Nanobody design against a cation efflux protein cytoplasmic domain

The surface this nanobody covers is a largely helical face, with both nonpolar and charged side chains, on a cation efflux protein cytoplasmic domain-containing protein from Bacillota. All structures and outcomes here come from computer prediction, not laboratory measurement.

The target sequence, possibly one domain of the protein, is: MDPIITDDEEVNRLKKMTEEIVTNIDQRFTIHDFRIVKGETHTNLIFDVVVPAELDVPATKLIHRIEKAIKAEDPNYYPVITVDKNYVSTCINETI

The starting nanobody is: QVQLVESGGGLVQAGGSLRLSCAASRRTGRIFGMAWFRQAPGKEREFVAKIKLLLGKTTYGDSVKGRFTISRDNAEYLVYLQMDSLKPEDTAVYYCAAATHPDSGVEEEDFDYWGQGTQVTVSS

In silico complex, binder last:
């Protein structure tokens, strides 16, 4: 039997889609505080993208690239993105 | 690096059906979309159908809308093109293509990997 998709399952599906888009740009990028706000005509996807501070990544350009990719999946989704810098290096040699 | 393997081409009578398959193998990256293009003799290659692999959104060329269906098997990176109500003008070499960029469109340059093509011939 097919499972019934819940609101939590929809949020997780959209979060996973967004993670795939963001990590495809750079595997060191992460997303945080992901949430959605459903409206009558569209759905906002609200999240932070955290980038390593050592990368020279123009925030405006990164935001536009992610917005374009999300819109290409479904124009009903409106991303609201904040880009944050991560100044703390990991102590682990392997990428997480 | 991605290798695409098409199958299912052949000869069919007008009004008949064929199903094409394309498998992506030897993946070293992420595939965000897979598509079919076709090229008839003496014509430029044209877009047929595309499926986005994250959410499953489909796009069709105007000449095939309502007759062709693109679908996927999520577990296998397999896509299918079901071609119904075939016409002689559908005769072409059909190419599978893969996009490794999530915001790819439907133009040839949006696709990074291409199959060898499979012949579809529709007799009247």
């Amino acid at each position: 039997m097919d499972p019934i998709i819940t609101d939590d399952e929809e949020v997780n599906r959209l979060k996973k889609m967004t993670e795939e888009i963001v990590t495809n740009i750079d595997q060191r990028f992460t997303i945080h505080d992901f949430r959605i706000v459903k409206g009558e005509t569209h759905t906002n996807l609200i999240f932070d993208v955290v980038v390593p501070a050592e990368l020279d990544v123009p925030a405006t350009k990164l935001i536009h690239r992610i917005e374009k990719a999300i819109k290409a999946e479904d124009p009903n989704y409106y991303p609201v993105i904040t880009v944050d810098k991560n100044y703390v290096s990991t102590c682990i040699n392997e990428t997480i | 690096q991605v290798q695409l393997v098409e199958s299912g081409g052949g000869l069919v009578q007008a009004g008949g059906s064929l199903r094409l398959s394309c498998a992506a193998s030897r993946r070293t990256g992420r595939i965000f979309g897979m598509a079919w293009f076709r090229q008839a003799p003496g014509k430029e290659r044209e877009f047929v159908a595309k499926i986005k692999l994250l959410l499953g959104k489909t796009t069709y060329g105007d000449s095939v809308k309502g007759r062709f269906t693109i679908s996927r098997d999520n577990a296998e990176y397999l896509v299918y093109l079901q071609m119904d109500s075939l016409k002689p003008e559908d005769t072409a070499v059909y190419y599978c293509a893969a996009a490794t960029h999530p915001d790819s469109g439907v133009e040839e340059e949006d696709f990074d990997y291409w199959g060898q093509g499979t012949q579809v011939t529709v007799s009247s």

Residues are numbered sequentially along each chain, not by an antibody scheme. Every mutation is in the binder, and each step is compared with the working design, the best one so far. The starting nanobody has no reliable placement on the target.

Step 1 changes Leu55 to Ser in CDR2, with Thr100 to Ser and Pro102 to Glu in CDR3, and the variant ranks worse. Neither it nor its parent is placed with confidence, so contacts cannot explain the difference. The starting sequence remains the working design.

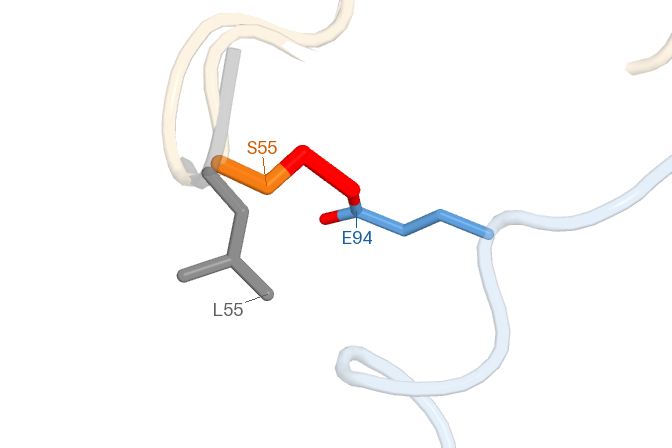
Leu55 to Ser is shown near target Glu94, with the old binder laid onto the new pose, the old side chain gray, the new one orange and the target's residues blue. Throughout, dashed lines are the polar contacts of just the one model drawn; only those that persist from model to model count as bonds in the text.

Step 2 changes Asp103 to Glu in CDR3, which is predicted to boost binding. A credible pose appears, with Glu103 lying against target Lys68 and Ala69. Since the charge is unchanged, the extra methylene may help by giving the side chain more reach toward that helix. The mutation is kept.

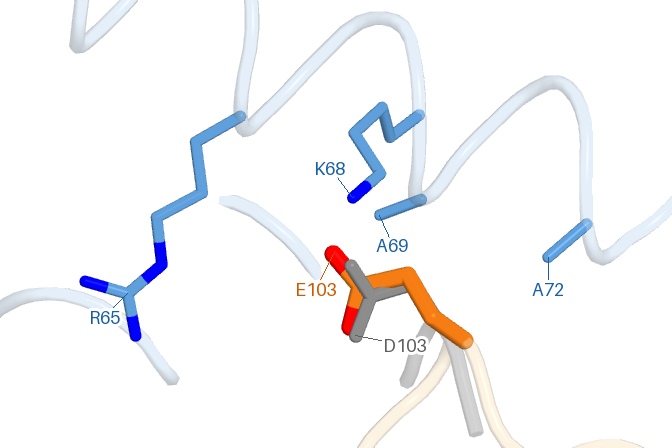
Asp103 to Glu is shown with target Arg65, Lys68, Ala69 and Ala72.

In step 3, Phe32 to Trp in CDR1 is predicted to diminish binding. Phe32 rests against target Asn24, whereas the Trp variant has no dependable pose. The larger ring may be hard to accommodate among the present loop residues, and Phe32 stays.

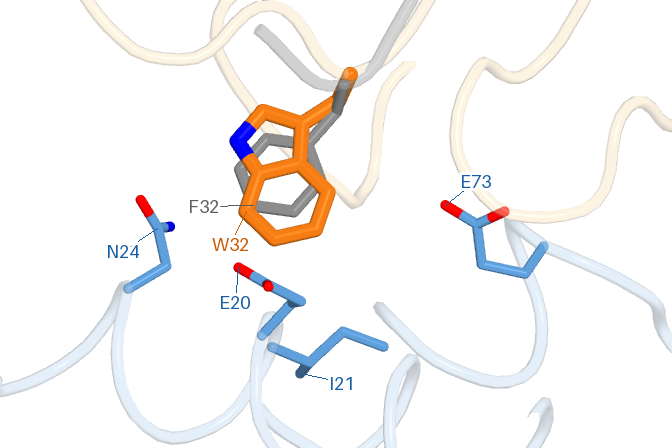
Phe32 to Trp is shown with target Glu20, Ile21, Asn24 and Glu73.

Step 4 combines Arg30 to Tyr in CDR1, Lys52 to Val in CDR2 and Pro102 to Asp, and ranks far worse. In the working design, Arg30 forms a salt bridge with target Glu20 and hydrogen bonds to its backbone and to Thr23. Binder Lys52 lies against target Ala72 and pairs with Glu73, while binder Pro102 touches target Ala69. The variant cannot be placed reliably and is dropped. Removing positive partners of the target's glutamates while adding an acid is a plausible cause.

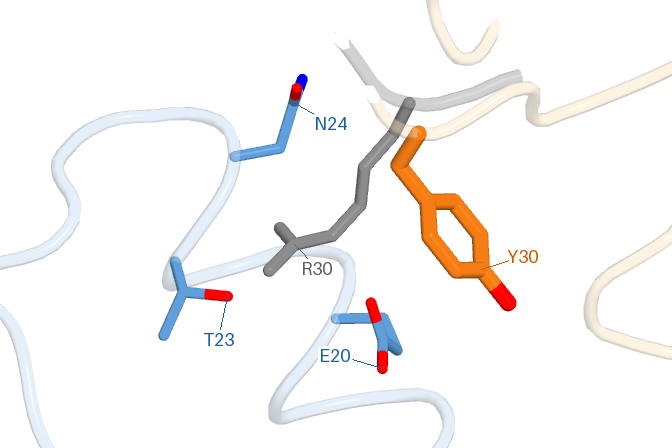
Arg30 to Tyr is shown with target Glu20, Thr23 and Asn24, the variant laid onto the earlier design's pose.

Step 5 changes Leu54 to Trp in CDR2, and the result is predicted to bind better. Leu54 contacts target Met17, Glu20, Ile21 and Glu73; Trp54 lies along Arg13, Lys16, Met17 and Glu20, where its broad ring probably suits the long aliphatic stems of these side chains. Elsewhere, binder Phe32 gains contact with target Glu20, binder Pro102 reaches target Ile21, and the backbone of binder Thr100 hydrogen bonds to target Asn24. Binder Arg30 loses its bond to the Glu20 backbone. Trp54 is carried forward.

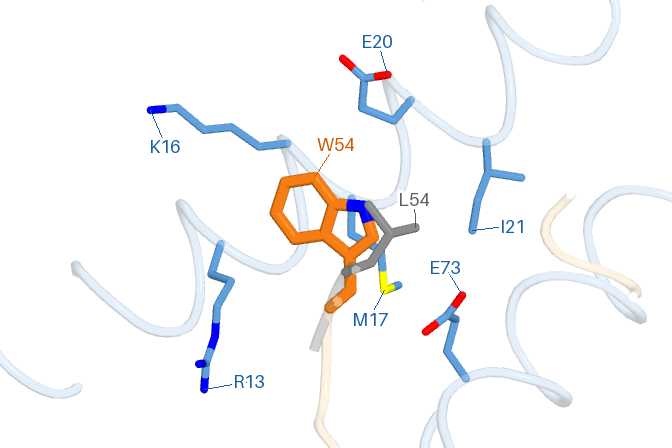
Leu54 to Trp is shown with target Arg13, Lys16, Met17, Glu20, Ile21 and Glu73.

Step 6 makes Arg30 to Tyr alone and is predicted to diminish binding sharply. By now Arg30 only grazes target Glu20, Thr23 and Asn24, yet the pose becomes uncertain without it. Such light contacts do not explain so large a loss, though longer-range attraction to Glu20 may contribute. Arg30 stays.

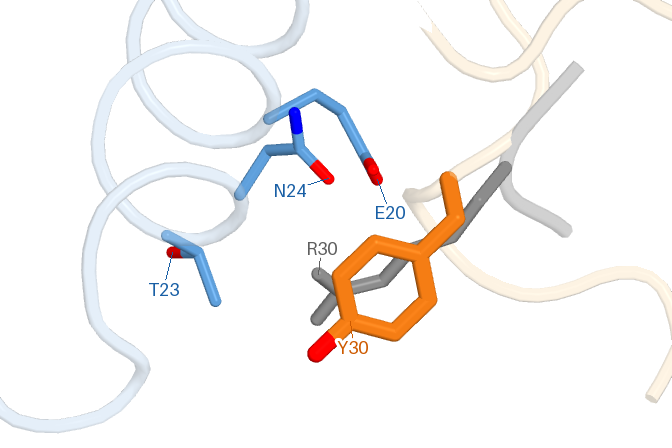
Arg30 to Tyr is shown beside target Glu20, Thr23 and Asn24.

Step 7 pairs Lys57 to Arg in CDR2 with Thr100 to Ile, and ranks better. Lys57 merely brushes target Lys71, Ala72, Glu73 and Pro75. Arg57 hydrogen bonds to the backbone of Lys71 and Ala72 and sits against Glu73 and Pro75, a natural role for a guanidinium group near the exposed carbonyls of a helix end. Binder residue 100 keeps its backbone bond to target Asn24. The visible change is at 57, but neither mutation is isolated, and both are kept.

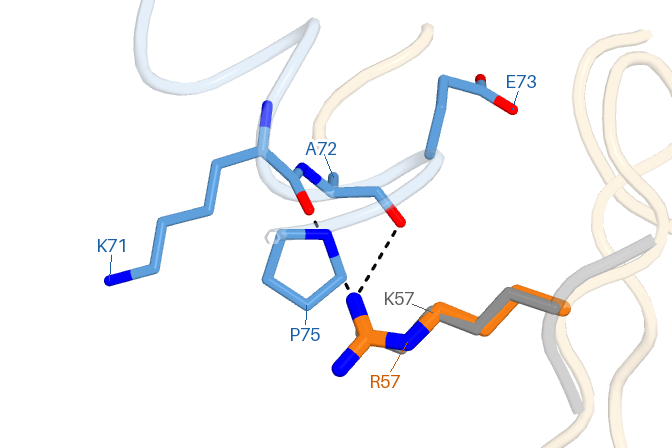
Lys57 to Arg is shown with target Lys71, Ala72, Glu73 and Pro75.

Step 8 brings together Phe32 to Trp, Leu55 to Asn and, in CDR3, His101 to Leu; the variant is predicted to bind far worse. Beforehand, Phe32 covers target Glu20, Ile21 and Asn24, Leu55 nestles against target Leu14, Met17, Glu73 and Tyr77, and His101 hydrogen bonds to target Asn24. No trustworthy pose remains. A polar Asn may suit the largely nonpolar surroundings of Leu55 poorly, but all three loops change at once. The set is discarded.

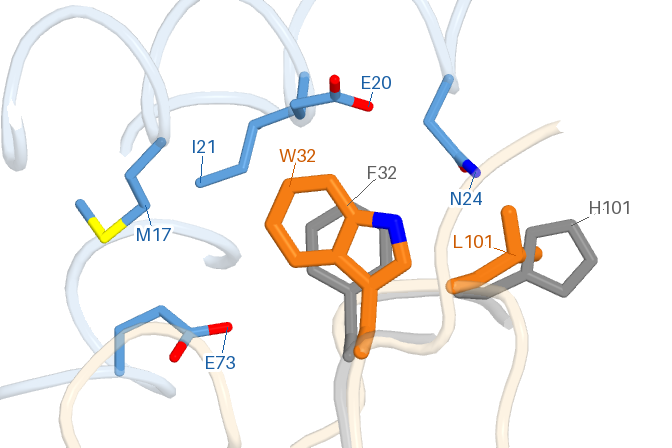
Phe32 to Trp and His101 to Leu are shown with target Met17, Glu20, Ile21, Asn24 and Glu73, the variant laid onto the earlier design's pose.

Step 9 brings together Phe32 to Trp, His101 to Leu and Glu103 to Thr; the variant is predicted to bind better. Trp32 covers target Met17, Glu20 and Ile21. Leu101 trades the histidine's bond to target Asn24 for packing against Ile21, Ile25 and Arg65, and Thr103 leaves target Lys68 and Ala69 to skim Ala72. Target Asn24 finds new hydrogen bonds with binder Arg26 and the backbone of binder Arg30. Binder Lys52 gives up target Glu73 for the Ala72 backbone, and binder Trp54 loses target Arg13.

All three mutations are kept. Better burial of the patch around target Ile21 is a reasonable explanation. Since Trp32 also appears in steps 3 and 8, its value seems to depend on the residues that accompany it.

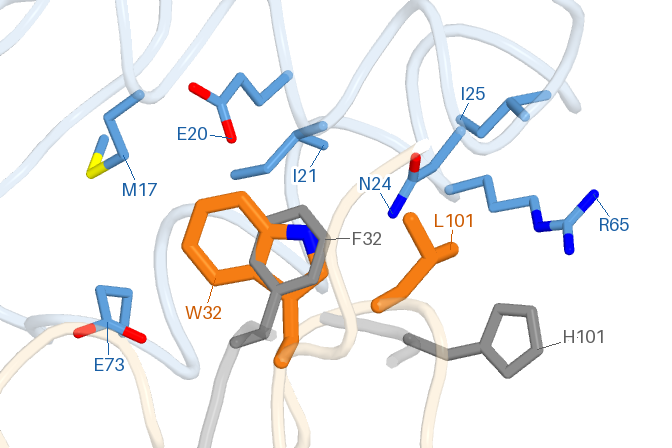
Phe32 to Trp and His101 to Leu are shown with target Met17, Glu20, Ile21, Asn24, Ile25, Arg65 and Glu73.

Step 10 changes Thr28 to Ser in CDR1, Trp54 to Leu and Leu101 to Tyr, and ranks much worse. In the working design, Thr28 hydrogen bonds to target Gln27, Trp54 meets target Met17 and Glu73, and Leu101 sits on target Ile21, Ile25 and Arg65. The variant has no clear placement and is dropped. Leu may cover too little at 54, or Tyr may crowd the site at 101.

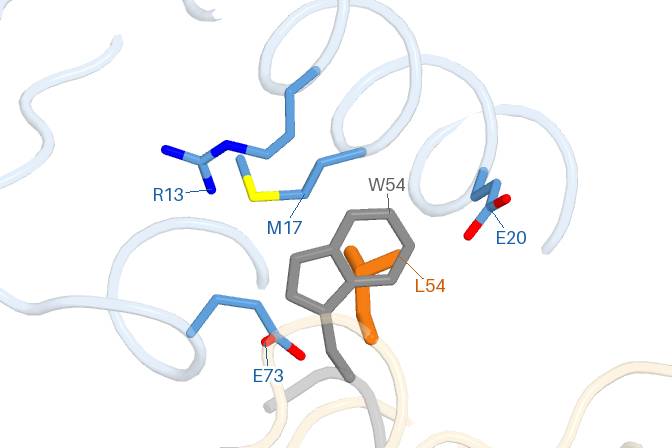
Trp54 to Leu is shown with target Arg13, Met17, Glu20 and Glu73.

In step 11, Leu55 to Asn alone is predicted to diminish binding. Either side chain makes only glancing contact with target Glu73, so the contacts leave the loss unexplained. The working design keeps Leu55.

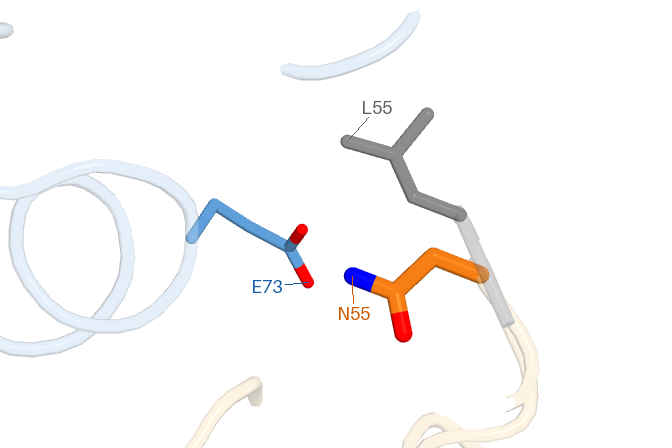
Leu55 to Asn is shown beside target Glu73.

Step 12 pairs Thr28 to Ser with Pro102 to Met and is predicted to bind much worse. Thr28 bonds to target Gln27, and Pro102 is tucked among target Ile21, Ala69, Ala72 and Glu73, bridging two helices. With the mutations, the pose is no longer dependable. Met may be too long for that space or leave the loop too flexible, although Ser28 could share the blame. Neither is kept.

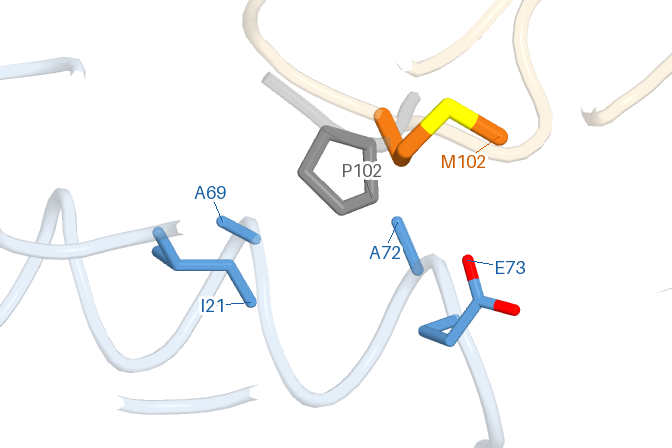
Pro102 to Met is shown with target Ile21, Ala69, Ala72 and Glu73, the variant laid onto the earlier design's pose.

Step 13 makes Arg26 to Asn in CDR1, Arg30 to Phe and Thr103 to Glu, and ranks far worse. Arg26 and the Arg30 backbone both bond to target Asn24, Arg30 forms a salt bridge with target Glu20, and Thr103 just reaches target Ala72. The variant cannot be positioned with confidence and is set aside. Losing Arg30 is the likeliest cause, given step 6.

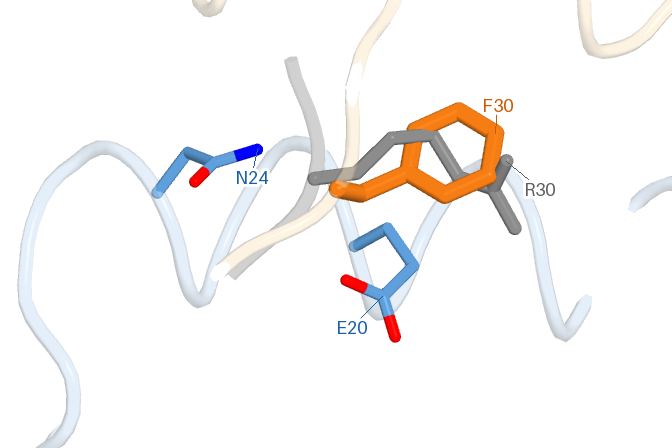
Arg30 to Phe is shown with target Glu20 and Asn24.

Step 14 makes Thr28 to Glu and Gly33 to Asp in CDR1, with Leu55 to Asn, and is predicted to boost binding. Glu28 gives up the hydrogen bond to target Gln27, and Asp33 puts a negative charge near target Glu73 where Gly had no steady contact. Neither looks helpful in itself. However, Asn55 now hydrogen bonds to Glu73, binder Trp32 rests against it, and binder Lys52 regains its packing and salt bridge there. This network may outweigh the repulsion. Because Asn55 alone ranks worse in step 11, the gain appears to need at least one of its companions. All three are carried forward.

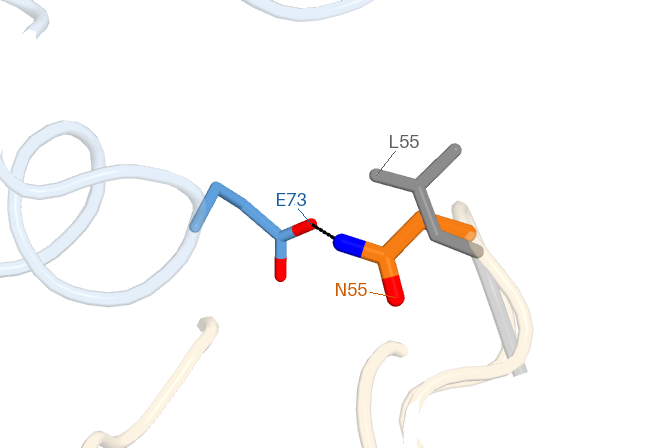
Leu55 to Asn is shown with target Glu73.

Step 15 changes Leu101 to Val, Pro102 to Ile and Ser104 to Thr, all in CDR3, and is predicted to diminish binding greatly. Leu101 and Pro102 flank target Ile21 and reach across to Arg65 and Ala69, while Ser104 touches target Ala72. The variant lacks a reliable pose and is dropped. Each new residue is beta-branched, which may distort a loop that fits closely against the helices.

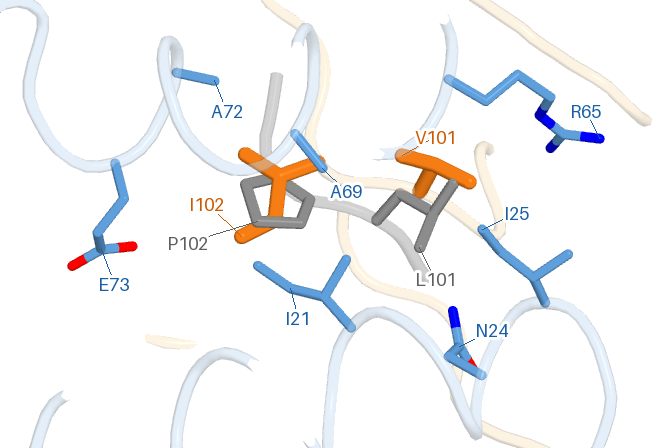
Pro102 to Ile and Leu101 to Val are shown with target Ile21, Asn24, Ile25, Arg65, Ala69, Ala72 and Glu73.

Step 16 combines Arg26 to Leu, Gly29 to Lys in CDR1 and Leu101 to Ile, and ranks about the same. Leu26 loses the bond to target Asn24, but Lys29 lies against that residue and bonds to its backbone, where Gly hardly reached. Ile101 keeps target Ile25 and exchanges Ile21 and Arg65 for Asn24. Gains and losses may cancel, and the working design is unchanged.

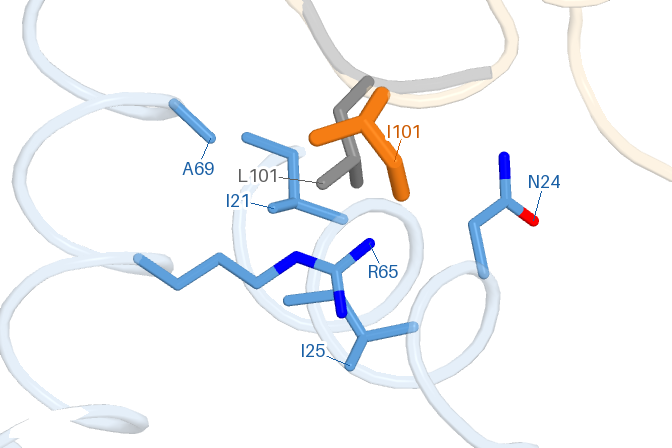
Leu101 to Ile is shown with target Ile21, Asn24, Ile25, Arg65 and Ala69.

Step 17 pairs Asn55 to Leu with Leu101 to Arg, and the variant is predicted to bind far worse. Leu55 exchanges the bond to target Glu73 for packing against Leu14, Met17 and Tyr77. Arg101 leaves the leucine's site and finds no steady partner. The backbones of binder Arg30 and Ile100 both release target Asn24, and Arg30 moves away from target Lys16. Binder Trp54 gains target Glu20, while binder Arg72 approaches the like-charged target Arg13. The binder seems to shift, perhaps because a charge suits the target's isoleucines poorly. Neither mutation is kept.

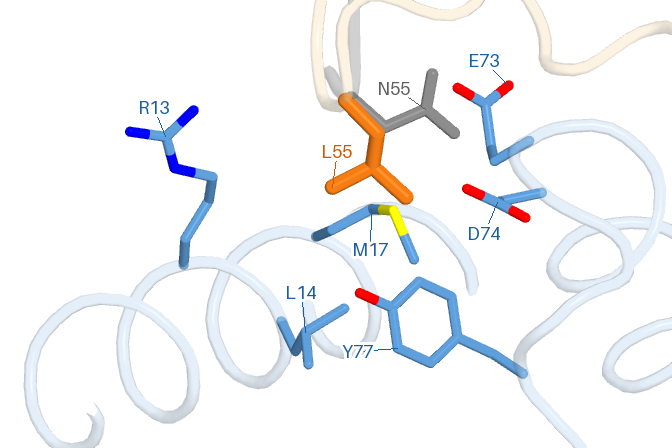
Asn55 to Leu is shown with target Arg13, Leu14, Met17, Glu73, Asp74 and Tyr77, the old binder laid onto the new pose.

Step 18 changes Trp54 to Phe, Ile100 to Asn and Pro102 to Ile, and ranks much worse. Trp54 lies along target Arg13, Lys16 and Met17, Ile100 bonds to target Asn24 through its backbone, and Pro102 sits between the helices. The variant's placement is uncertain, and it is discarded. A smaller ring at 54 and a reshaped CDR3 are both plausible causes.

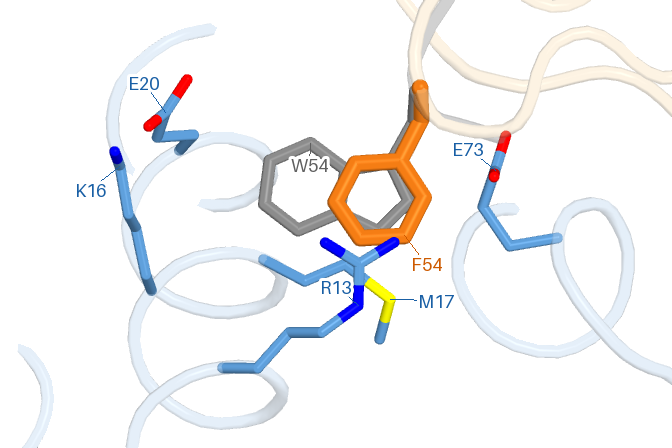
Trp54 to Phe is shown with target Arg13, Lys16, Met17, Glu20 and Glu73, the variant laid onto the earlier design's pose.

The best design overall comes from step 14. It ranks far better than the start and has a confidently predicted interface. It carries Thr28 to Glu, Phe32 to Trp, Gly33 to Asp, Leu54 to Trp, Leu55 to Asn, Lys57 to Arg, Thr100 to Ile, His101 to Leu and Asp103 to Thr.

Its sequence is: QVQLVESGGGLVQAGGSLRLSCAASRREGRIWDMAWFRQAPGKEREFVAKIKLWNGRTTYGDSVKGRFTISRDNAEYLVYLQMDSLKPEDTAVYYCAAAILPTSGVEEEDFDYWGQGTQVTVSS

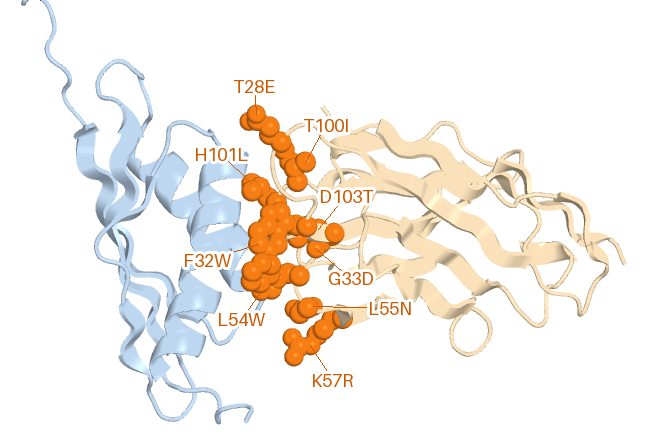
The whole final complex is shown with the target pale blue, the binder pale orange and the side chains that differ from the start as orange spheres.

The predictions favor a binder that covers target Met17, Ile21 and Ile25 with well-fitted nonpolar side chains: Trp at 54, Trp at 32 given suitable neighbors, Leu or possibly Ile at 101, and a compact Pro at 102 beside target Ala69 and Ala72. Of these, only Trp54 shows its benefit in a single mutation.

Around that core, they favor positive partners for the target's acids, with binder Arg30 facing Glu20 and binder Lys52 facing Glu73. Binder Asn55 also bonds to Glu73, but is favored only in combination. Target Asn24 takes hydrogen bonds from binder Arg26 and from the binder backbone at 30 and 100, so loop shape probably matters alongside side-chain chemistry.

The clearest thing to avoid is an aromatic in place of Arg30. The predictions also disfavor variants that shrink Trp54, put Val at 52, replace Pro102, or place Arg, Tyr or Val at 101, though each of those cautions rests on mutations made together with others.